Minibinder mutations at the surface of FabZ

Target, the 3-hydroxyacyl-[acyl-carrier-protein] dehydratase FabZ from Planctomycetota: MPPPPILDLATLDCGKVLHSREEIYSFLPQRFEMSQLDGIIHVDHDNMIMAGFRDVRPDEWWCRGHMPGSPIFPGVLMMETAAQLAAFAQHIFVPIPGAVMGFGGIDGAKFRGAVIPPARIILVNKAVDPRQRKFSCATQAYLNGTMVFEGVIAGIQLKM

Starting design, a 75-residue helical minibinder: GKSELEKFYAIIRKFRRNKKFTIEEFFKEVLKIVTDEKLKERIKELKEKYKDAKSRNEIFDFMYKVLFEFKKNEQ

Backbone model:
């Protein structure tokens, strides 16, 4: 049974980008094909809830190999996208000077639907453990209002 | 450089503990630590864009846009 939505998706507007791709990756180290997020469209600082989006394109590098003749957005890239949203949420909600956040783990990951390009995925997260050294977010991803992914993403500060 | 960004993070942490604060209060603290005149001008321009901000979320949005300007300035 899927969990309740973290927030009402009808309130989201991808035309009102709060943090552009450039701004996101000024905080995050991923580059090129590893940069997953396309924009942040909602930030609730009081409840530590964030929403962003990822446009899944039919010309992406993985399309020819996952799966030949039938591109399906890889679950591992969905998890990477969720992890990048969690890392950005950490930078916004629990800022640590000079921190580089690593992927510390994932609990309760469930894929509830395929994502076939072209598609726009809306990701929403909420901090459930906002400590500085370890930062965990409940995360949900939606395609056209239907949940396609859920999980709890843990990030850990890498020593640099 | 690095110490200015660290001082800015301290300002962020200070204001995050406050239930209410204004953009003017935040801006006054930022002016105490910024030394680069070009950065100061960019922050002033950004402040004008947020002149009608009233909610805590809107003021935090301004605060994190300023953080972005500091990060750009340090390269």
């Amino acid at each position: 049974m899927p969990p309740p939505p973290i927030l009402d998706l009808a309130t989201l507007d991808c035309g009102k980008v709060l943090h552009s791709r450039e701004e996101i990756y000024s905080f995050l180290p991923q580059r090129f094909e590893m940069s997953q997020l396309d924009g942040i469209i909602h930030v609730d600082h009081d409840n530590m809830i964030m929403a962003g989006f990822r446009d899944v394109r039919p010309d992406e590098w993985w399309c020819r190999g996952h799966m030949p003749g039938s591109p399906i957005f890889p679950g591992v890239l969905m998890m990477e996208t969720a992890a990048q949203l969690a890392a950005f949420a950490q930078h916004i909600f629990v800022p640590i000077p000079g921190a580089v956040m690593g992927f510390g783990g994932i609990d309760g990951a469930k894929f509830r639907g395929a994502v076939i390009p072209p598609a726009r995925i809306i990701l929403v997260n909420k901090a459930v453990d906002p400590r500085q050294r370890k930062f965990s977010c409940a995360t949900q991803a939606y395609l056209n209002g239907t949940m396609v992914f859920e999980g709890v993403i843990a990030g850990i500060q890498l020593k640099m | 450089g690095k110490s200015e960004l660290e001082k800015f993070y301290a300002i962020i942490r200070k204001f995050r503990r406050n239930k209410k604060f204004t953009i003017e209060e935040f801006f006054k603290e930022v002016l105490k630590i910024v030394t680069d005149e070009k950065l100061k001008e960019r922050i002033k321009e950004l402040k004008e864009k947020y002149k009608d901000a009233k909610s805590r979320n809107e003021i935090f949005d301004f605060m994190y846009k300023v953080l972005f300007e500091f990060k750009k300035n340090e390269q």

The site on the target includes one helical stretch bearing Glu22, Glu23, Ser26 and Phe27, and another bearing Ile92 and Phe93. Val43 and Asp44 lie in a strand, and loops supply Leu18, His19, His45, Asp46, Pro95, Ile96 and Pro97. The binder meets this surface with helices 1 and 4. All structures here are predicted, and every change in binding is a model's estimate for that variant's interface, with nothing measured. Each candidate mutates the template, meaning the best design so far, and is compared with it.

Candidate 1, Asn57Ser + Lys71Asn, is expected to be a much weaker binder. In the template these residues hold opposite ends of helix 4: Asn57 hydrogen bonds to the backbone of the target's His45, while Lys71 bonds to the backbone of its Ser26 and lies against Ser26 and Phe27. Shorter side chains may miss those partners, but the model cannot place the candidate reliably, and neither mutation can be singled out.

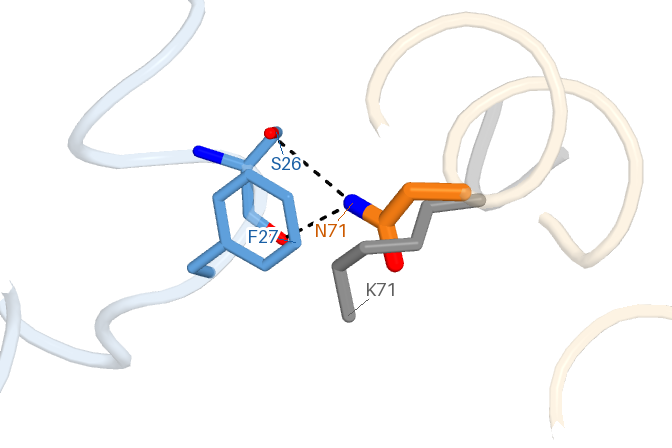
Lys71Asn beside the target's Ser26 and Phe27, with the old side chain in gray, the new in orange and target residues in blue. The close-ups each come from a single predicted structure, whose polar contacts are dashed; the text goes by what most predictions agree on, which may be fewer bonds.

Candidate 2 carries Tyr64Glu + Phe68Tyr and is expected to bind more weakly. Midway along helix 4, Tyr64 rests against the target's His45 and Ile92 and bonds to the Ile92 backbone, while Phe68 covers its Glu22, Glu23 and Ser26. The new arrangement is uncertain. A glutamate near an already acidic surface could be costly, as could the added hydroxyl at 68.

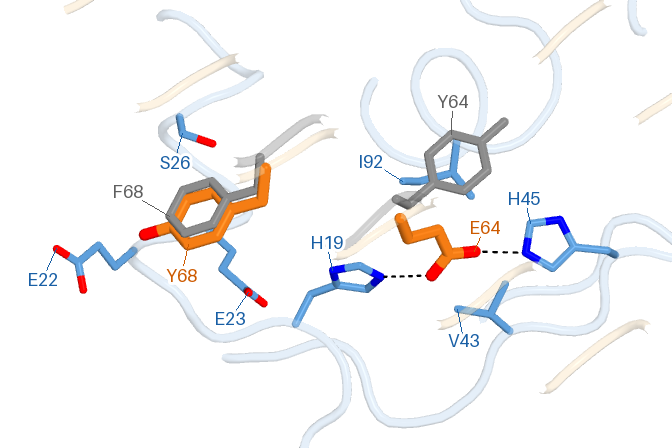
Tyr64Glu + Phe68Tyr among target residues including Glu22, Glu23, Ser26, His45 and Ile92.

With Asp61His, candidate 3 is expected to bind about as well as the template. Asp61, on helix 4, only grazes the target's Leu18, Val43 and His45. The histidine ring settles against Leu18, but that contact brings no clear benefit and the mutation is not kept.

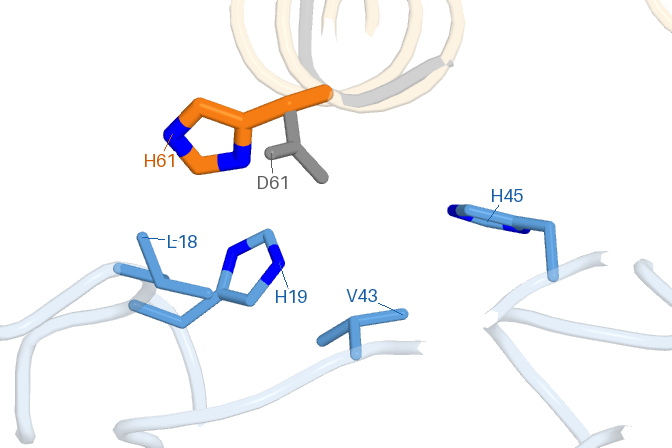
Asp61His with the target's Leu18, His19, Val43 and His45.

Phe60Tyr + Asp61Phe makes candidate 4 a much weaker binder in the prediction. The template's Phe60 leans on the target's His45, next to the lightly engaged Asp61. Enlarging both neighbors may crowd this part of helix 4, though no dependable structure emerges to confirm it.

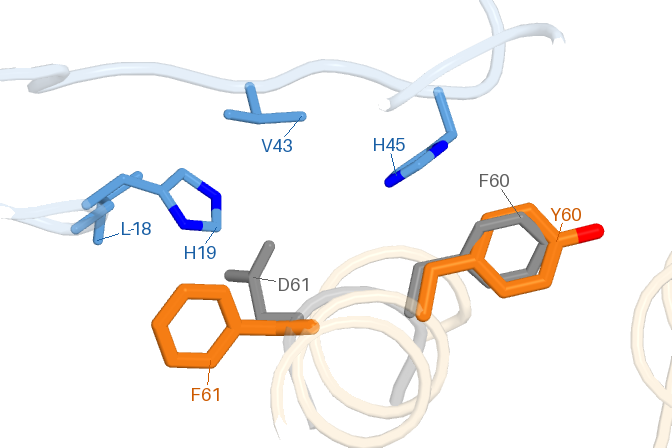
Phe60Tyr + Asp61Phe near the target's Leu18, His19, Val43 and His45.

Candidate 5, Tyr9Arg + Arg56Lys, is expected to bind far more weakly. Tyr9, on helix 1, lies against the target's Pro95 and Pro97, a favorable pairing of aromatic and proline rings. Arg56, on helix 4, forms a salt bridge with the target's Asp46. Lysine preserves that charge with less reach, while arginine at 9 gives up the ring. Either could matter, and the new contacts cannot be read with confidence.

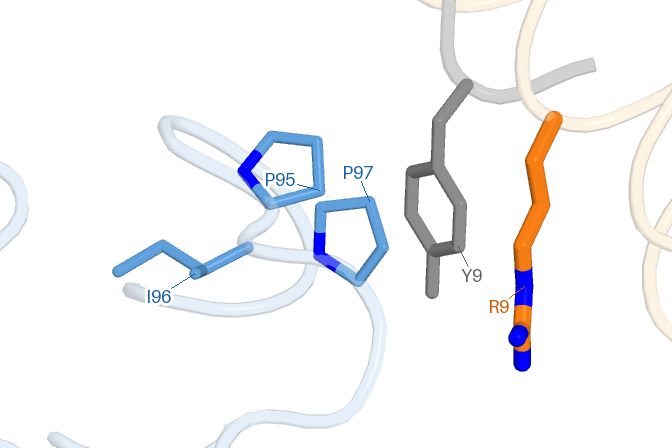
Tyr9Arg beside the target's Pro95, Ile96 and Pro97.

For candidate 6, Glu6Ser + Arg56Phe, much weaker binding is expected. Glu6, on helix 1, merely brushes the target's Pro97, whereas phenylalanine at 56 cannot form the salt bridge to its Asp46. The lost charge pair is a plausible cause, but the mutations come together and the binder's position is unresolved.

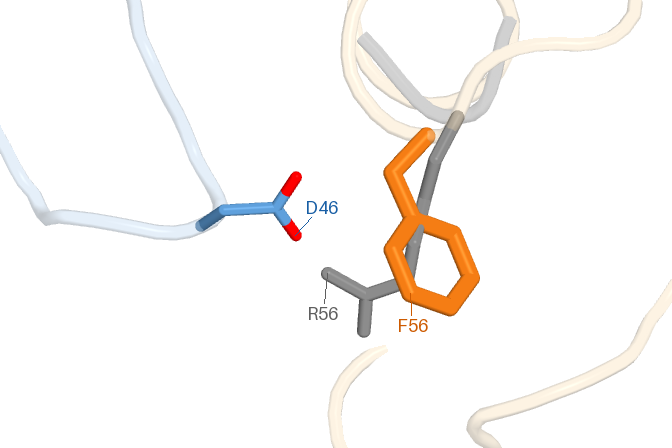
Arg56Phe next to the target's Asp46.

Candidate 7 has Arg16Tyr alone and is expected to be a far weaker binder. From helix 1, Arg16 hydrogen bonds to the backbone of the target's Ile92 and Phe93 and lies along Phe93. Backbone carbonyls at the end of a helix welcome a flexible hydrogen bond donor. The candidate has no trustworthy placement, but a rigid tyrosine probably cannot reach them in the same way.

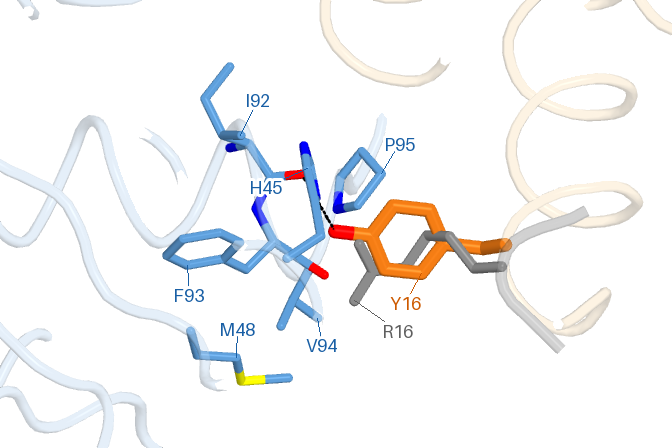
Arg16Tyr with target residues including Ile92, Phe93 and Pro95.

Tyr9His + Arg16Glu + Asp61Ser, candidate 8, is expected to weaken binding greatly. It shrinks the ring facing the target's prolines, trims a marginal contact at 61 and reverses the charge at 16. Glutamate would ordinarily have no hydrogen to offer the carbonyls of the target's Ile92 and Phe93. That may contribute, although three changes and an uncertain structure leave the cause open.

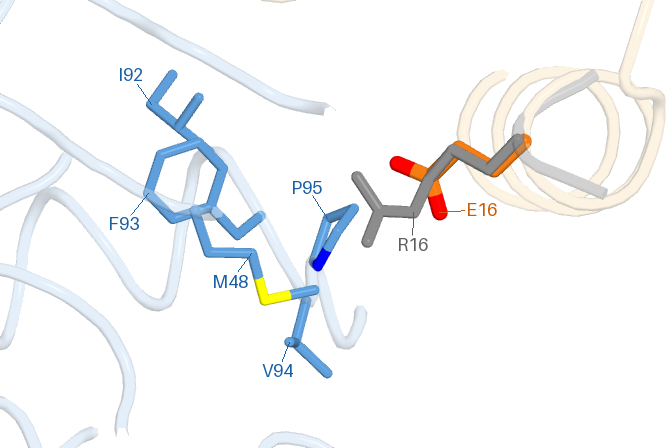
Arg16Glu near target residues including Ile92, Phe93 and Pro95.

Candidate 9 combines Tyr9Trp + Asn57Ala, and the expectation is a much weaker binder. Tryptophan is still aromatic but needs more room beside the target's Pro95 and Pro97. Alanine has no side-chain group to bond with the backbone of its His45. The model finds no convincing fit, so the two effects cannot be separated.

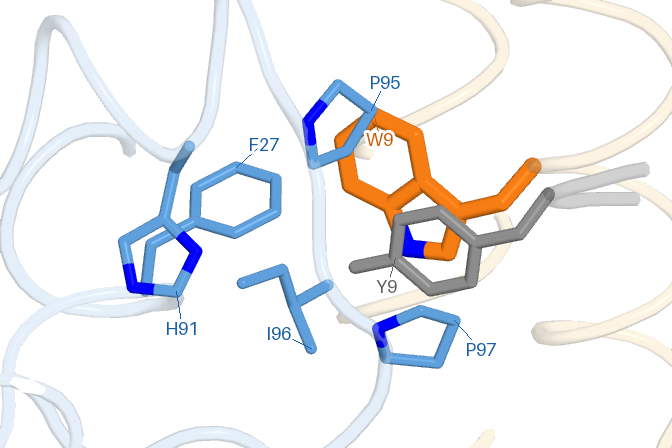
Tyr9Trp with target residues including Pro95, Ile96 and Pro97.

Lys71Tyr, the only mutation in candidate 10, is expected to give a far weaker binder. The lysine both lies across the target's Ser26 and Phe27 and bonds to the Ser26 backbone. A bulky ring may be unable to fit that space while keeping a polar contact, though the candidate's own placement is too doubtful to show this.

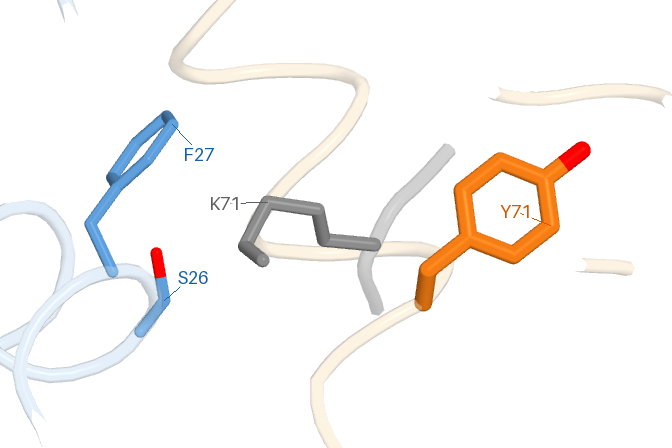
Lys71Tyr laid onto the template's pose, beside the target's Ser26 and Phe27.

Candidate 11, Asp61His + Tyr64Ser + Phe68Ile, is expected to be a much stronger binder. His61 meets the target's Leu18 and His19. Ser64 gives up the tyrosine's hydrogen bond and only skims His19, His45 and Ile92. Ile68 lies against the target's Glu23 and Phe27, where the phenylalanine covered Glu22, Glu23 and Ser26. Elsewhere, the binder's Asn57 gains a bond to the Val43 backbone, Lys65 reaches His19 and Ile12 reaches Pro95, while Lys71 loses its bond to Ser26.

Removing two large rings may let helix 4 seat better against the target. Asp61His made little difference alone, which suggests that the smaller residues matter, individually or in combination with it. All three mutations pass into the new template.

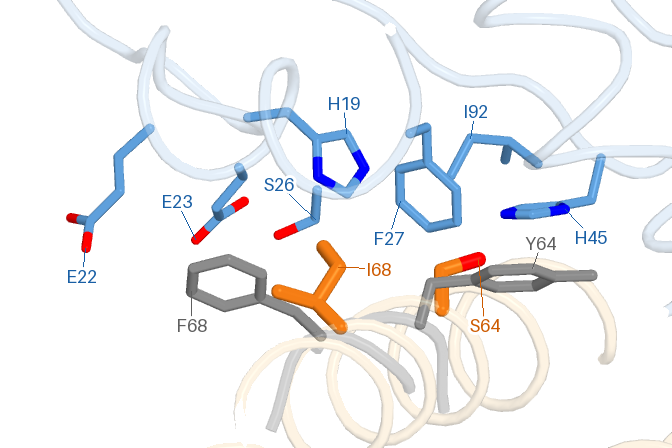
Tyr64Ser + Phe68Ile among target residues including His19, Glu23, Phe27, His45 and Ile92.

Candidate 12, Arg13His + Arg56Leu + Lys65Ile, is expected to bind much more weakly than this template. The clearest change is on helix 4, where Lys65 bonds to the backbone of the target's Leu18, touches His19 and forms a salt bridge with Glu23. Isoleucine retains only a faint touch on His19, which the binder's His61 also lets go. Arg13 and Arg56 have just marginal contacts in the template, with the target's Pro97 and Asp46 respectively; His13 loses its contact and Leu56 stays marginal. The missing lysine is therefore the likeliest cause, though it is not tested alone.

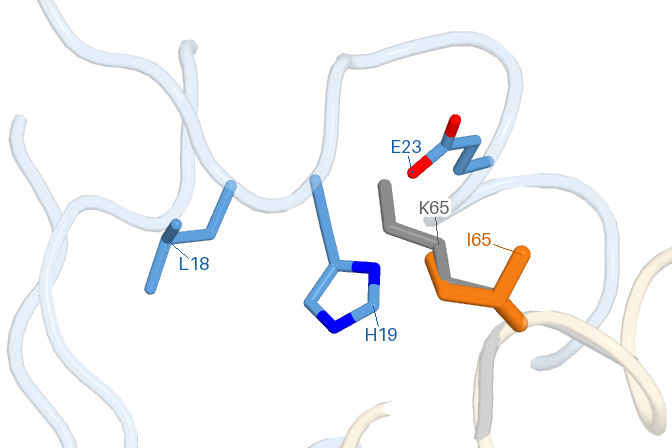
Lys65Ile with the target's Leu18, His19 and Glu23.

Candidate 13 makes the single mutation Lys72Ile and is expected to be a stronger binder. Near the end of helix 4, the lysine grazes the target's Glu22 and Ser26. Isoleucine grazes only Ser26, and the binder's Ile12 loses its contact with Pro95, so the contacts do not explain the gain. Ile72 joins the template.

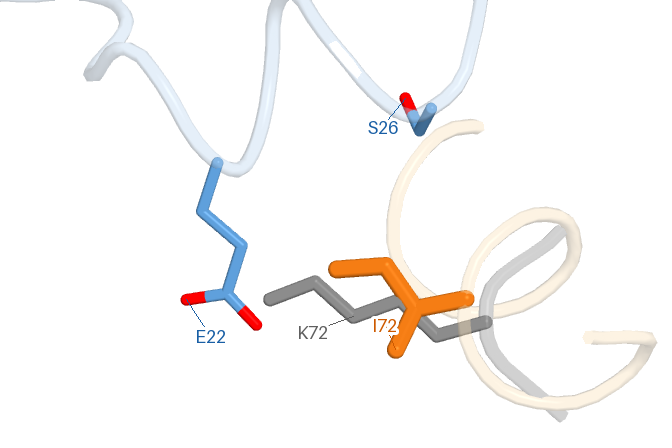
Lys72Ile near the target's Glu22 and Ser26.

Stronger binding is expected from candidate 14, Phe8Ala + Phe60Leu. Position 8, on helix 1, has no lasting contact with the target before or after, and Leu60 rests on the target's His45 as the phenylalanine did. The binder's Arg13, Arg16 and His61 gain contacts with Pro97, Phe93 and Leu18 respectively, while Lys65 loses some packing against His19 and Glu23. Smaller side chains may allow the helices to shift slightly, but neither mutation can take the credit alone. Both are carried forward.

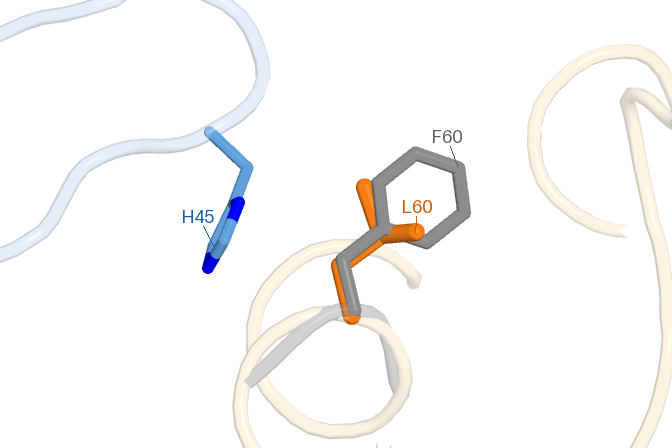
Phe60Leu beside the target's His45.

Candidate 15, Glu4Asp + Arg13Ile, is expected to be roughly the template's equal. Position 4, on helix 1, stays clear of the target. Ile13 only brushes the target's Pro95 and Pro97, where arginine lay against Pro97. The binder's Ile68 picks up His19 while Arg16 loses its packing with Phe93. These small changes may offset each other, and the template stays.

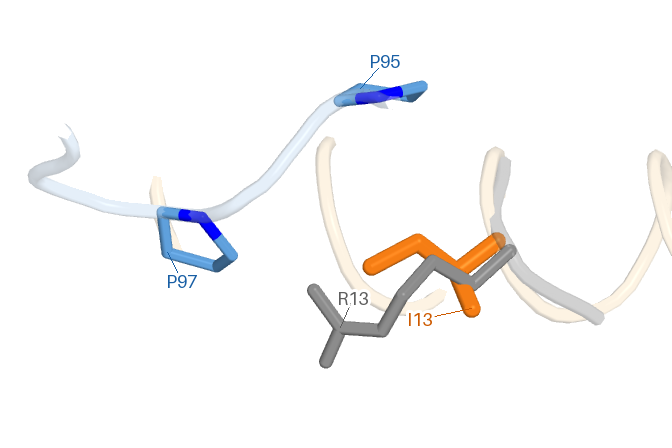
Glu4Asp + Arg13Ile, shown at position 13 with the target's Pro95 and Pro97.

With Asn57Tyr + Lys71Gln, candidate 16 is expected to be a much weaker binder. Asn57 bonds to the backbone of both Val43 and His45 on the target and touches Asp44. Tyrosine lies against Val43 and Asp44 but keeps only the Val43 bond. Gln71 retains the contacts with the target's Ser26 and Phe27 and adds a backbone bond, while several contacts elsewhere come and go. Since position 71 looks well served, the loss of asparagine's two-point hold is the more likely cause.

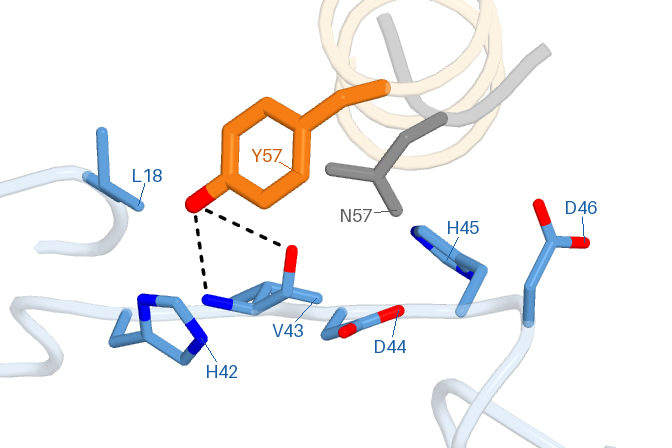
Asn57Tyr with target residues including Val43, Asp44 and His45.

Candidate 17, Asn57Gln + Ile68Gln + Ile72Glu, is expected to bind far more weakly. The longer amide at 57 bonds to the target's Asp44 and the His45 backbone but misses Val43. Gln68 keeps the contacts with Glu23 and Phe27, though with a polar group. Ile72, which in this template rests on the target's Glu22, gives way to a glutamate that only skims Ser26, perhaps repelled by the like charge. The binder's Ser64 and Lys71 also lose their packing with Ile92 and Ser26 respectively. Any of the three mutations could contribute.

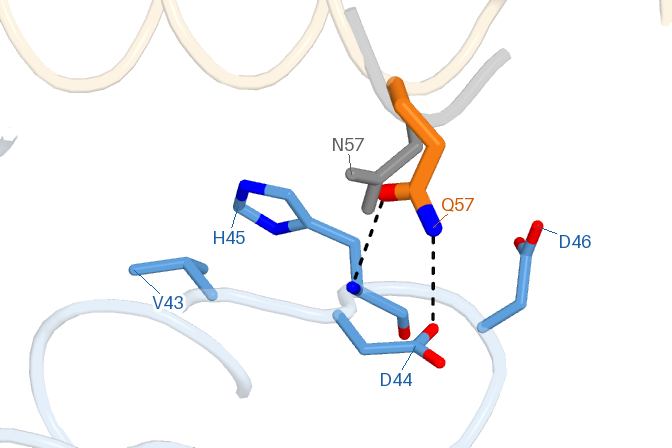
Asn57Gln with the target's Val43, Asp44, His45 and Asp46.

Arg13Ile + Phe15Tyr + Lys49Glu leaves candidate 18 expected to bind about the same. Ile13 takes over the arginine's contact with the target's Pro97, suggesting that this contact needs no charge. Positions 15, on helix 1, and 49, on helix 3, do not engage the target. The binder's Ile68 gains His19 and Lys71 bonds to the Ser26 backbone, without clear benefit. None of the mutations is kept.

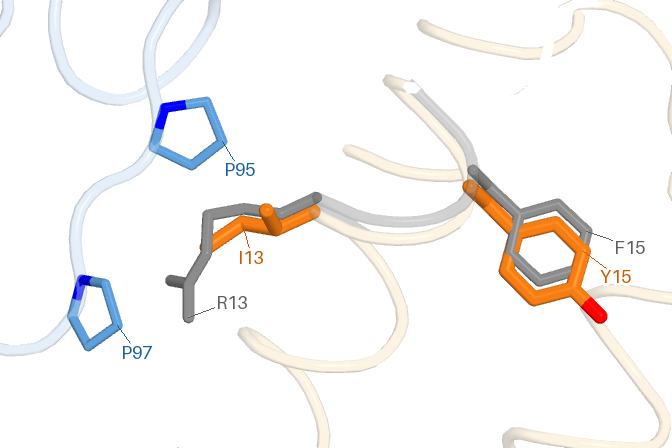
Arg13Ile + Phe15Tyr with the target's Pro95 and Pro97.

Candidate 19, Arg16Gln + Lys71Asn, is expected to be neither a clearly stronger nor a clearly weaker binder. Gln16 preserves the bond to the backbone of the target's Phe93 and the contact with Pro95, though it no longer lies along Phe93. Asn71 bonds to both the backbone and side chain of the target's Ser26 and still touches Phe27. Neutral amides thus appear able to replace both positive residues. This points toward Asn57Ser as the problem in candidate 1, although the template there was different. The template is unchanged.

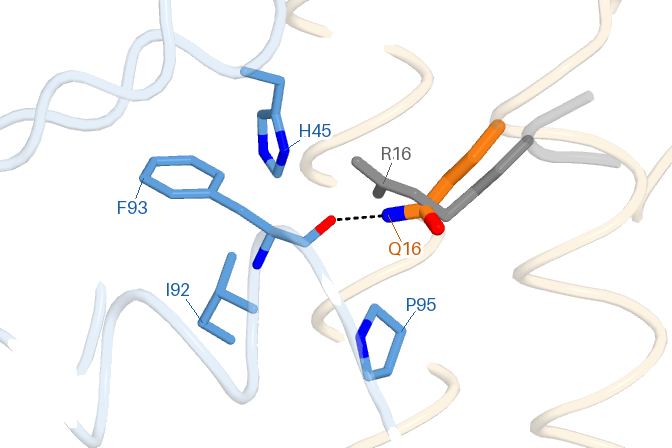
Arg16Gln with the target's His45, Ile92, Phe93 and Pro95.

The best design is candidate 14, which differs from the start by Phe8Ala + Phe60Leu + Asp61His + Tyr64Ser + Phe68Ile + Lys72Ile. It is expected to be a much stronger binder than the starting design, and its interface is predicted with confidence.

Its sequence: GKSELEKAYAIIRKFRRNKKFTIEEFFKEVLKIVTDEKLKERIKELKEKYKDAKSRNEILHFMSKVLIEFKINEQ

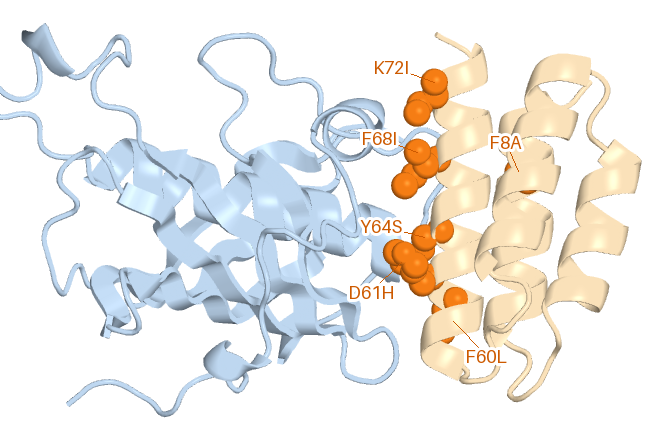
The whole final complex, with the target in pale blue, the binder in pale orange and the side chains that differ from the start as orange spheres.

Against this target, the predictions favor a helix 4 with modestly sized side chains along its face: Leu60 on the target's His45, Ser64 by Ile92, Leu67 and Ile68 at Phe27, and Ile72 by Glu22, with His61 meeting Leu18 and His19. They also favor keeping the polar anchors. Asn57 spans the backbone of the target's Val43 and His45, Lys65 joins the Leu18 backbone to Glu23, and Arg56 pairs with Asp46. On helix 1, Tyr9 covers the target's Pro95, Ile96 and Pro97. Every candidate replacing one of these four residues is expected to be much weaker, though each also carries other mutations.

Binder positions 16 and 71 appear to need a slender hydrogen bond donor: arginine or glutamine at 16 for the target's Phe93 backbone, and lysine or asparagine at 71 beside Ser26 and Phe27. Position 13 accepts arginine or isoleucine near Pro97. The predictions argue most directly against tyrosine at 16 or 71. More tentatively, they disfavor bulky rings along the middle of helix 4 and glutamate at 16, 64 or 72, facing the target's backbone carbonyls or acidic surface.